User: My target is a [ribosomal protein bS18]-alanine N-acetyltransferase from unclassified Elusimicrobiota, possibly one domain of it.

Target: MKLQFLPLHHSQVNEVLEIERLSFPEPWSQEMLEREITLMISHFYVAVLENRVVGYGGYWHINDEAHIVNLAVHPDFRSRGYGRALLEFLIRLMESQGVCKAFLEVRKSNLRAQKLYESLGFRVTGMRPNYYNNKEDAILMEKSLTLCTK

Starting minibinder: MEFSYREMLDEIFERVNEATGGDIWKVDVYRVLVVLEQLDEEELEAIETEADLRAALDRYYGKSGRVPPLDSIDVRPVLDVLLEFKEERRQ

How does this design sit?

Reply: Its helix 2 lies across target L39, W60, I62 and H67, helix 1 meets target M40 and N63, and a loop reaches target E20 and Y131. All structures and binding outcomes here are computed, and none has been measured.

User: Does binder swap Y5→F improve binding?

Reply: Y5, in helix 1, only grazes target M40. The swap is predicted to be roughly neutral, so the start remains the incumbent. F5 rests against M40, apparently adding little.

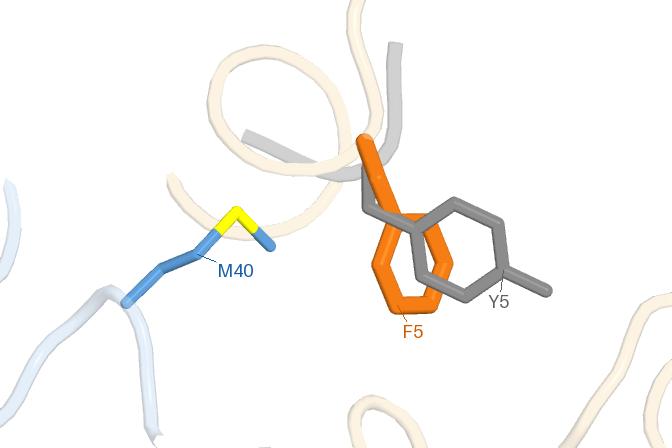
Y5→F beside target M40, with the old side chain gray, the new orange and target residues blue. Dashes in these pictures mark polar contacts in a single prediction; only those that persist from model to model count as bonds in the text.

User: Is the D28→A + V34→R + E37→T mutant a better binder?

Reply: In helix 2, D28 forms a salt bridge with target R128, V34 contacts target L39, I41 and W60, and E37 hydrogen-bonds to target M40's backbone. Predicted binding is far poorer. No reliable pose emerges; a charge in a hydrophobic patch and lost polar links could all contribute.

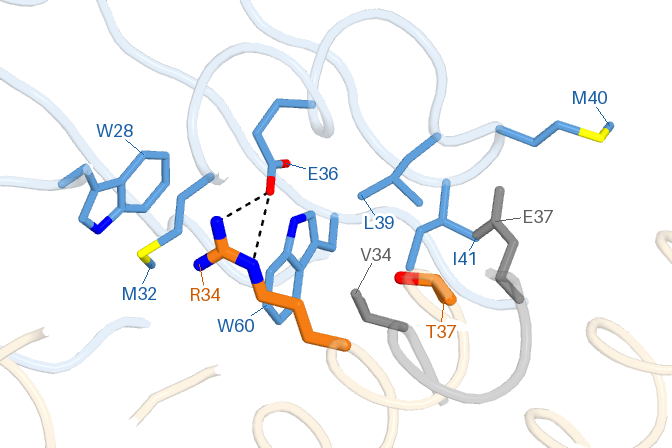
V34→R and E37→T with target L39, M40, I41 and W60.

User: Is binding lower or higher after F13→V + P69→I?

Reply: F13, in helix 1, leans on target I62 and E65; loop residue P69 skims target Y131. Predicted binding is lower. I69 gains packing and a backbone hydrogen bond with Y131, but V13 loses steady contact, which probably outweighs that.

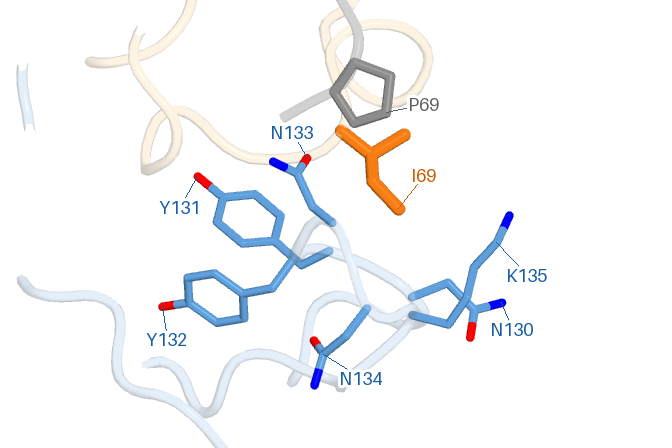
P69→I near target Y131 and Y132.

User: Should we expect improvement from Y60→F?

Reply: Binder Y60, in helix 4, meets target R35 through packing and a backbone hydrogen bond. Expect no meaningful change. F60 keeps both, suggesting the hydroxyl is dispensable.

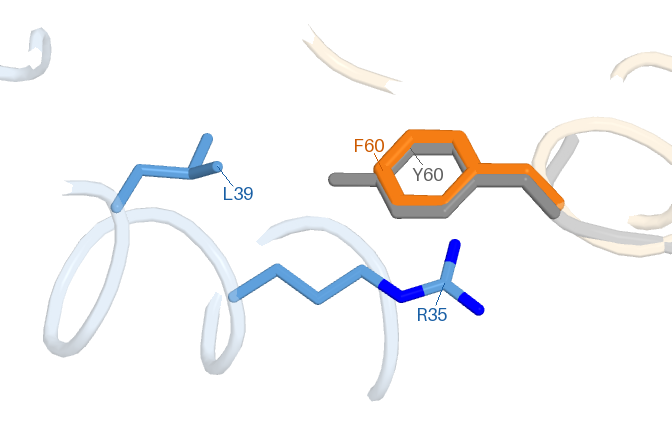
Y60→F with target R35 and L39.

User: Is E14→H + D28→W + R66→E an upgrade?

Reply: E14, in helix 1, brushes target N63, and D28 pairs with target R128. Loop residue R66 pairs with target E20 and contacts F24, E26, W28 and N70 there. This is a large predicted downgrade. H14 stays peripheral, binder W28 finds no steady partner, and E66 touches only target W28 and M32. Losing both salt bridges is a likely cause.

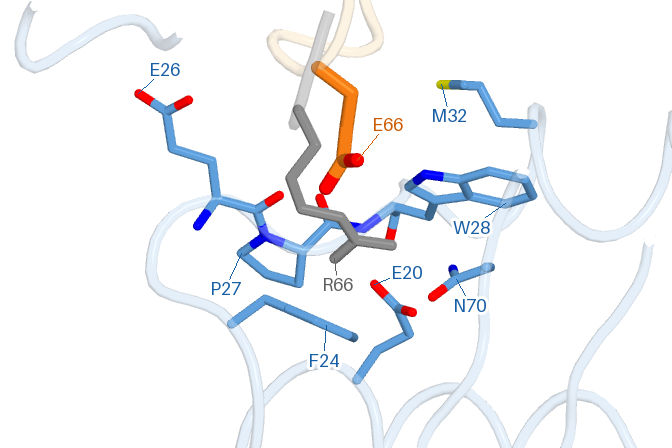
R66→E with target E20, E26, W28 and M32.

User: Does the D10→H mutant bind less well?

Reply: D10, in helix 1, sits against target N63. The mutant is predicted to bind just as well. H10 adds a hydrogen bond to N63, perhaps only replacing one to water.

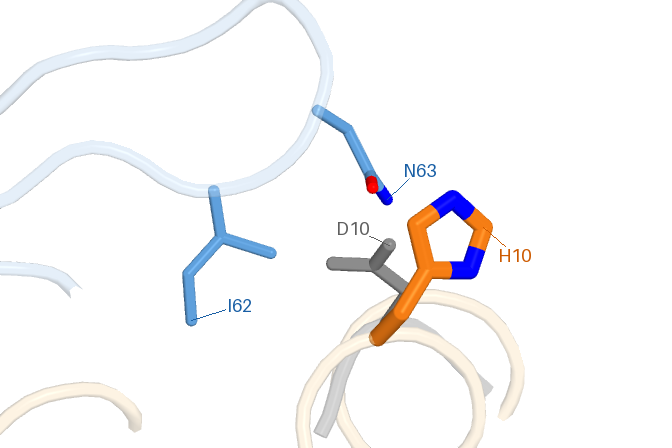
D10→H beside target I62 and N63.

User: Does V67→P + P68→V + P69→T improve binding?

Reply: In this loop, V67 grazes target M32, while P68 and, faintly, P69 touch target Y131. The prediction is roughly neutral. V68 keeps Y131, and P67 and T69 make backbone hydrogen bonds to target N133. The contacts don't explain the lack of gain.

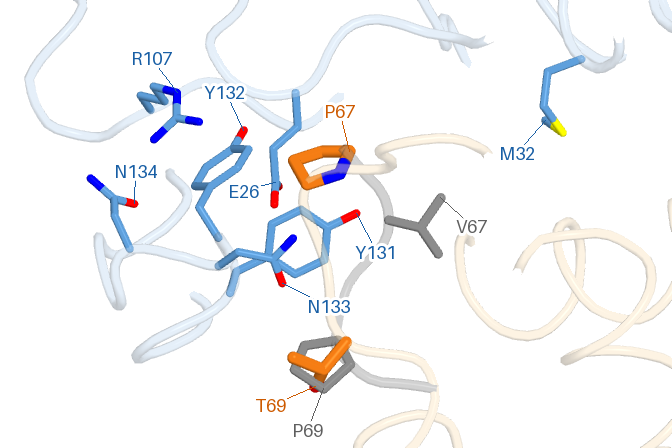
V67→P and P69→T near target Y131, Y132 and N133.

User: Is R6→K + Y30→R + R31→Q a better binder?

Reply: R6, in helix 1, contacts target M40 and H61. In helix 2, Y30 nestles among target W60, I62 and H67, and R31 meets target W60 and Y131. The mutant is predicted to be much poorer, with no dependable placement. Trading a packed ring for a charge is one plausible cause.

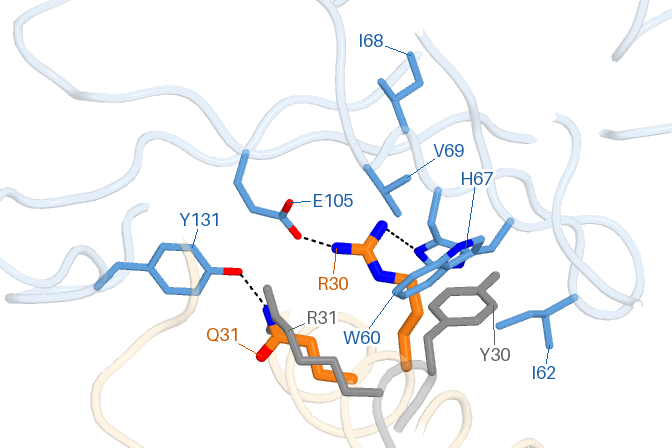
Y30→R and R31→Q with target W60, I62, H67 and Y131.

User: Is binding lower or higher after K26→R?

Reply: K26, in helix 2, forms a salt bridge with target E65 and touches target F103. Predicted binding is higher, making this mutant the incumbent. R26 has the same partners, so contacts alone don't explain it; its flat guanidinium group may suit both carboxylate and ring better.

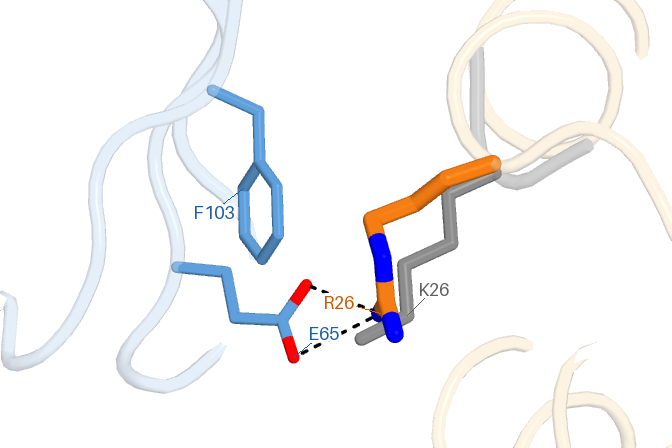
K26→R with target E65 and F103.

User: Should we expect improvement from D10→N + F13→H?

Reply: D10 now makes a backbone hydrogen bond to target N63, and F13 lies on target I62 and E65. Improvement is expected, and both swaps carry forward. N10 adds a hydrogen bond to N63's backbone, while H13 keeps the packing and hydrogen-bonds to N63 and E65. A polar ring seems to suit this polar edge, though neither swap is isolated.

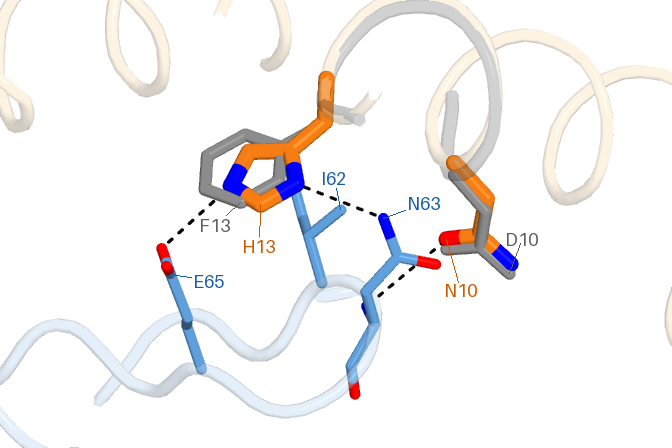
D10→N and F13→H with target I62, N63 and E65.

User: Is V27→I + Y30→F + Y60→L an upgrade?

Reply: V27, in helix 2, touches target H67, E105 and Y131. Y30 now hydrogen-bonds to target E65's side chain, and Y60 meets target R35. It is a predicted upgrade and becomes the incumbent. I27 reaches target W60, F30 fits against target W60, H61, I62, E65 and H67, and L60 retains R35. Snugger hydrophobic packing may be responsible, but the credit belongs to the set.

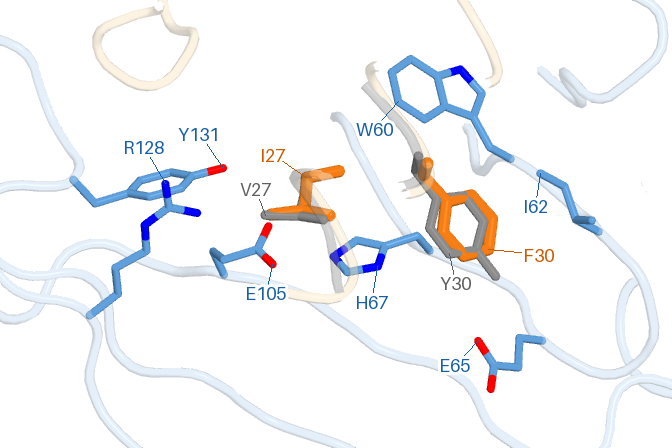
V27→I and Y30→F with target W60, I62, H67 and E105.

User: Does I27→N + S64→G bind less well?

Reply: I27 contacts target W60, H67 and E105; loop residue S64 contacts target M32. Predicted binding is on par, so the incumbent stays. G64 nearly loses M32, while N27 hydrogen-bonds to target E105, R128 and Y131, possibly compensating for lost packing.

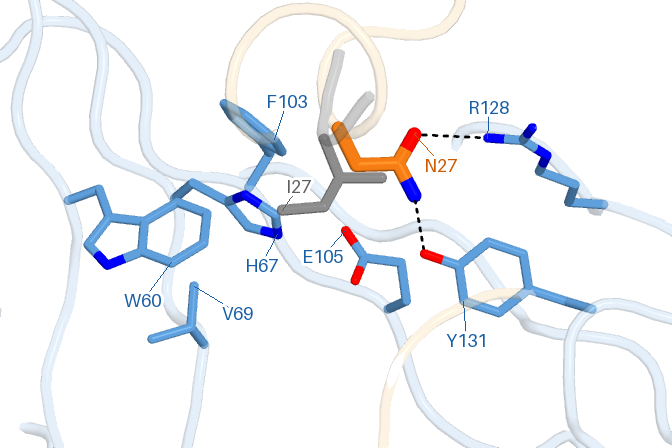
I27→N with target W60, E105, R128 and Y131.

User: Does V67→F improve binding?

Reply: In the incumbent, V67 rests on target M32. The swap is predicted to be about neutral and isn't kept. F67 also reaches target W28, W60 and V69, so broader contact need not bring a gain.

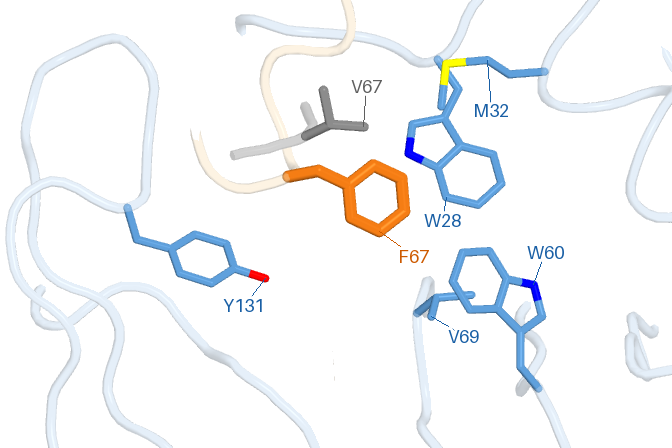
V67→F among target W28, M32, W60 and V69.

User: Is F30→A + L60→P a better binder?

Reply: F30 covers the patch around target W60 and I62, and L60 holds target R35. Predicted binding is poorer. A30 retains only target W60 and H67, and P60 loses R35. Alanine probably leaves a gap, and proline may distort helix 4.

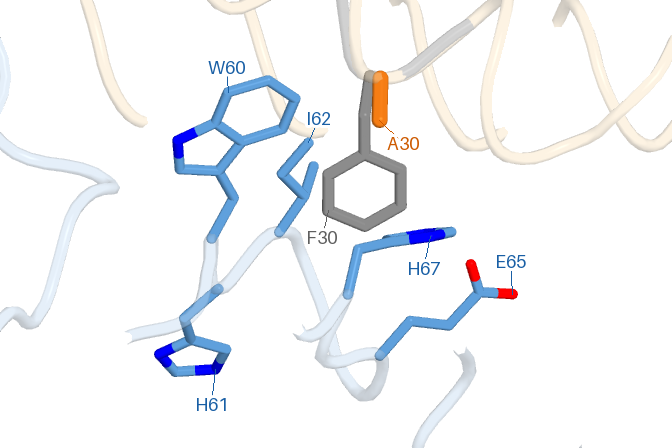
F30→A with target W60, I62 and H67.

User: Is binding lower or higher after L33→Y + E37→K + Y61→F?

Reply: L33, in helix 2, touches target I62; E37 holds target L39 and M40; Y61, in helix 4, meets target M32. Predicted binding is far lower. Y33 keeps I62 and F61 shifts to target W60, but K37 has no stable contact, and binder Y5 and R6 also release M40. Losing that anchor may explain the drop.

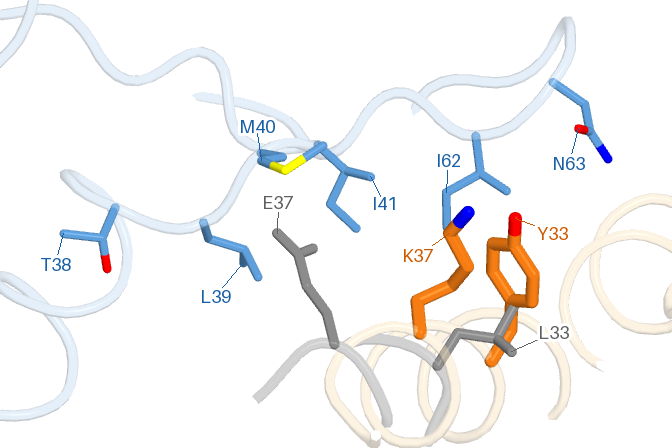
L33→Y and E37→K with target L39, M40 and I62.

User: Should we expect improvement from N10→D + I27→R + F30→Y?

Reply: N10 engages target N63, while I27 and F30 share target W60 and H67. Expect a steep decline, with no trustworthy pose. Since D10 and Y30 are accommodated in earlier designs, crowding by R27 is the likeliest cause, though it isn't isolated.

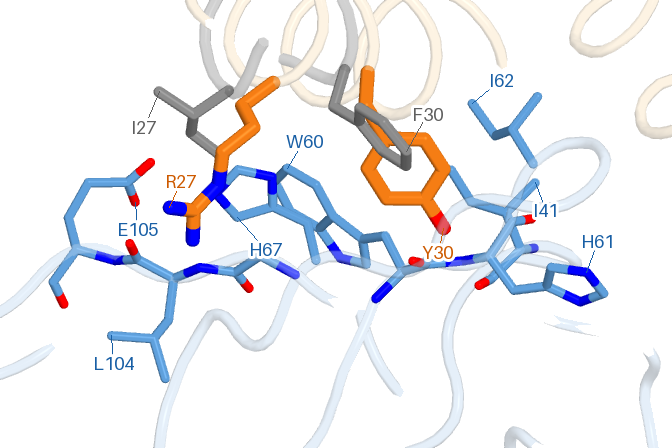
I27→R and F30→Y laid onto the incumbent's pose, with target W60, H67 and E105.

User: Which design is best overall?

Reply: The one carrying D10→N + F13→H + K26→R + V27→I + Y30→F + Y60→L. It is predicted to bind far better than the start, with a confidently modelled interface.

Final design: MEFSYREMLNEIHERVNEATGGDIWRIDVFRVLVVLEQLDEEELEAIETEADLRAALDRLYGKSGRVPPLDSIDVRPVLDVLLEFKEERRQ

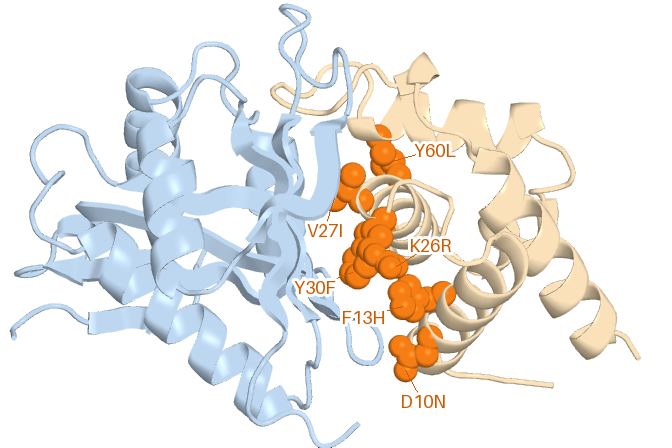
The final complex, with the target pale blue, the binder pale orange and changed side chains as orange spheres.

User: What does this target want from a binder?

Reply: The predictions favor a hydrophobic helix 2 face, with I27, F30, L33 and V34 covering target L39, I41, W60, I62 and H67, although asparagine also appears tolerated at 27. Around it they favor polar partners: N10 and H13 at target N63 and E65, R26 at target E65, D28 at target R128, E37 at target M40's backbone, and R66 at target E20. Binder position 60 accepts leucine or an aromatic ring, and loop positions 67 to 69 seem permissive.

They disfavor arginine at binder positions 27, 30 and 34, charge reversal at 37 and 66, removing the acid at 28, small side chains at 13 and 30, and proline at 60. Each of those warnings is inferred from mutants carrying several swaps.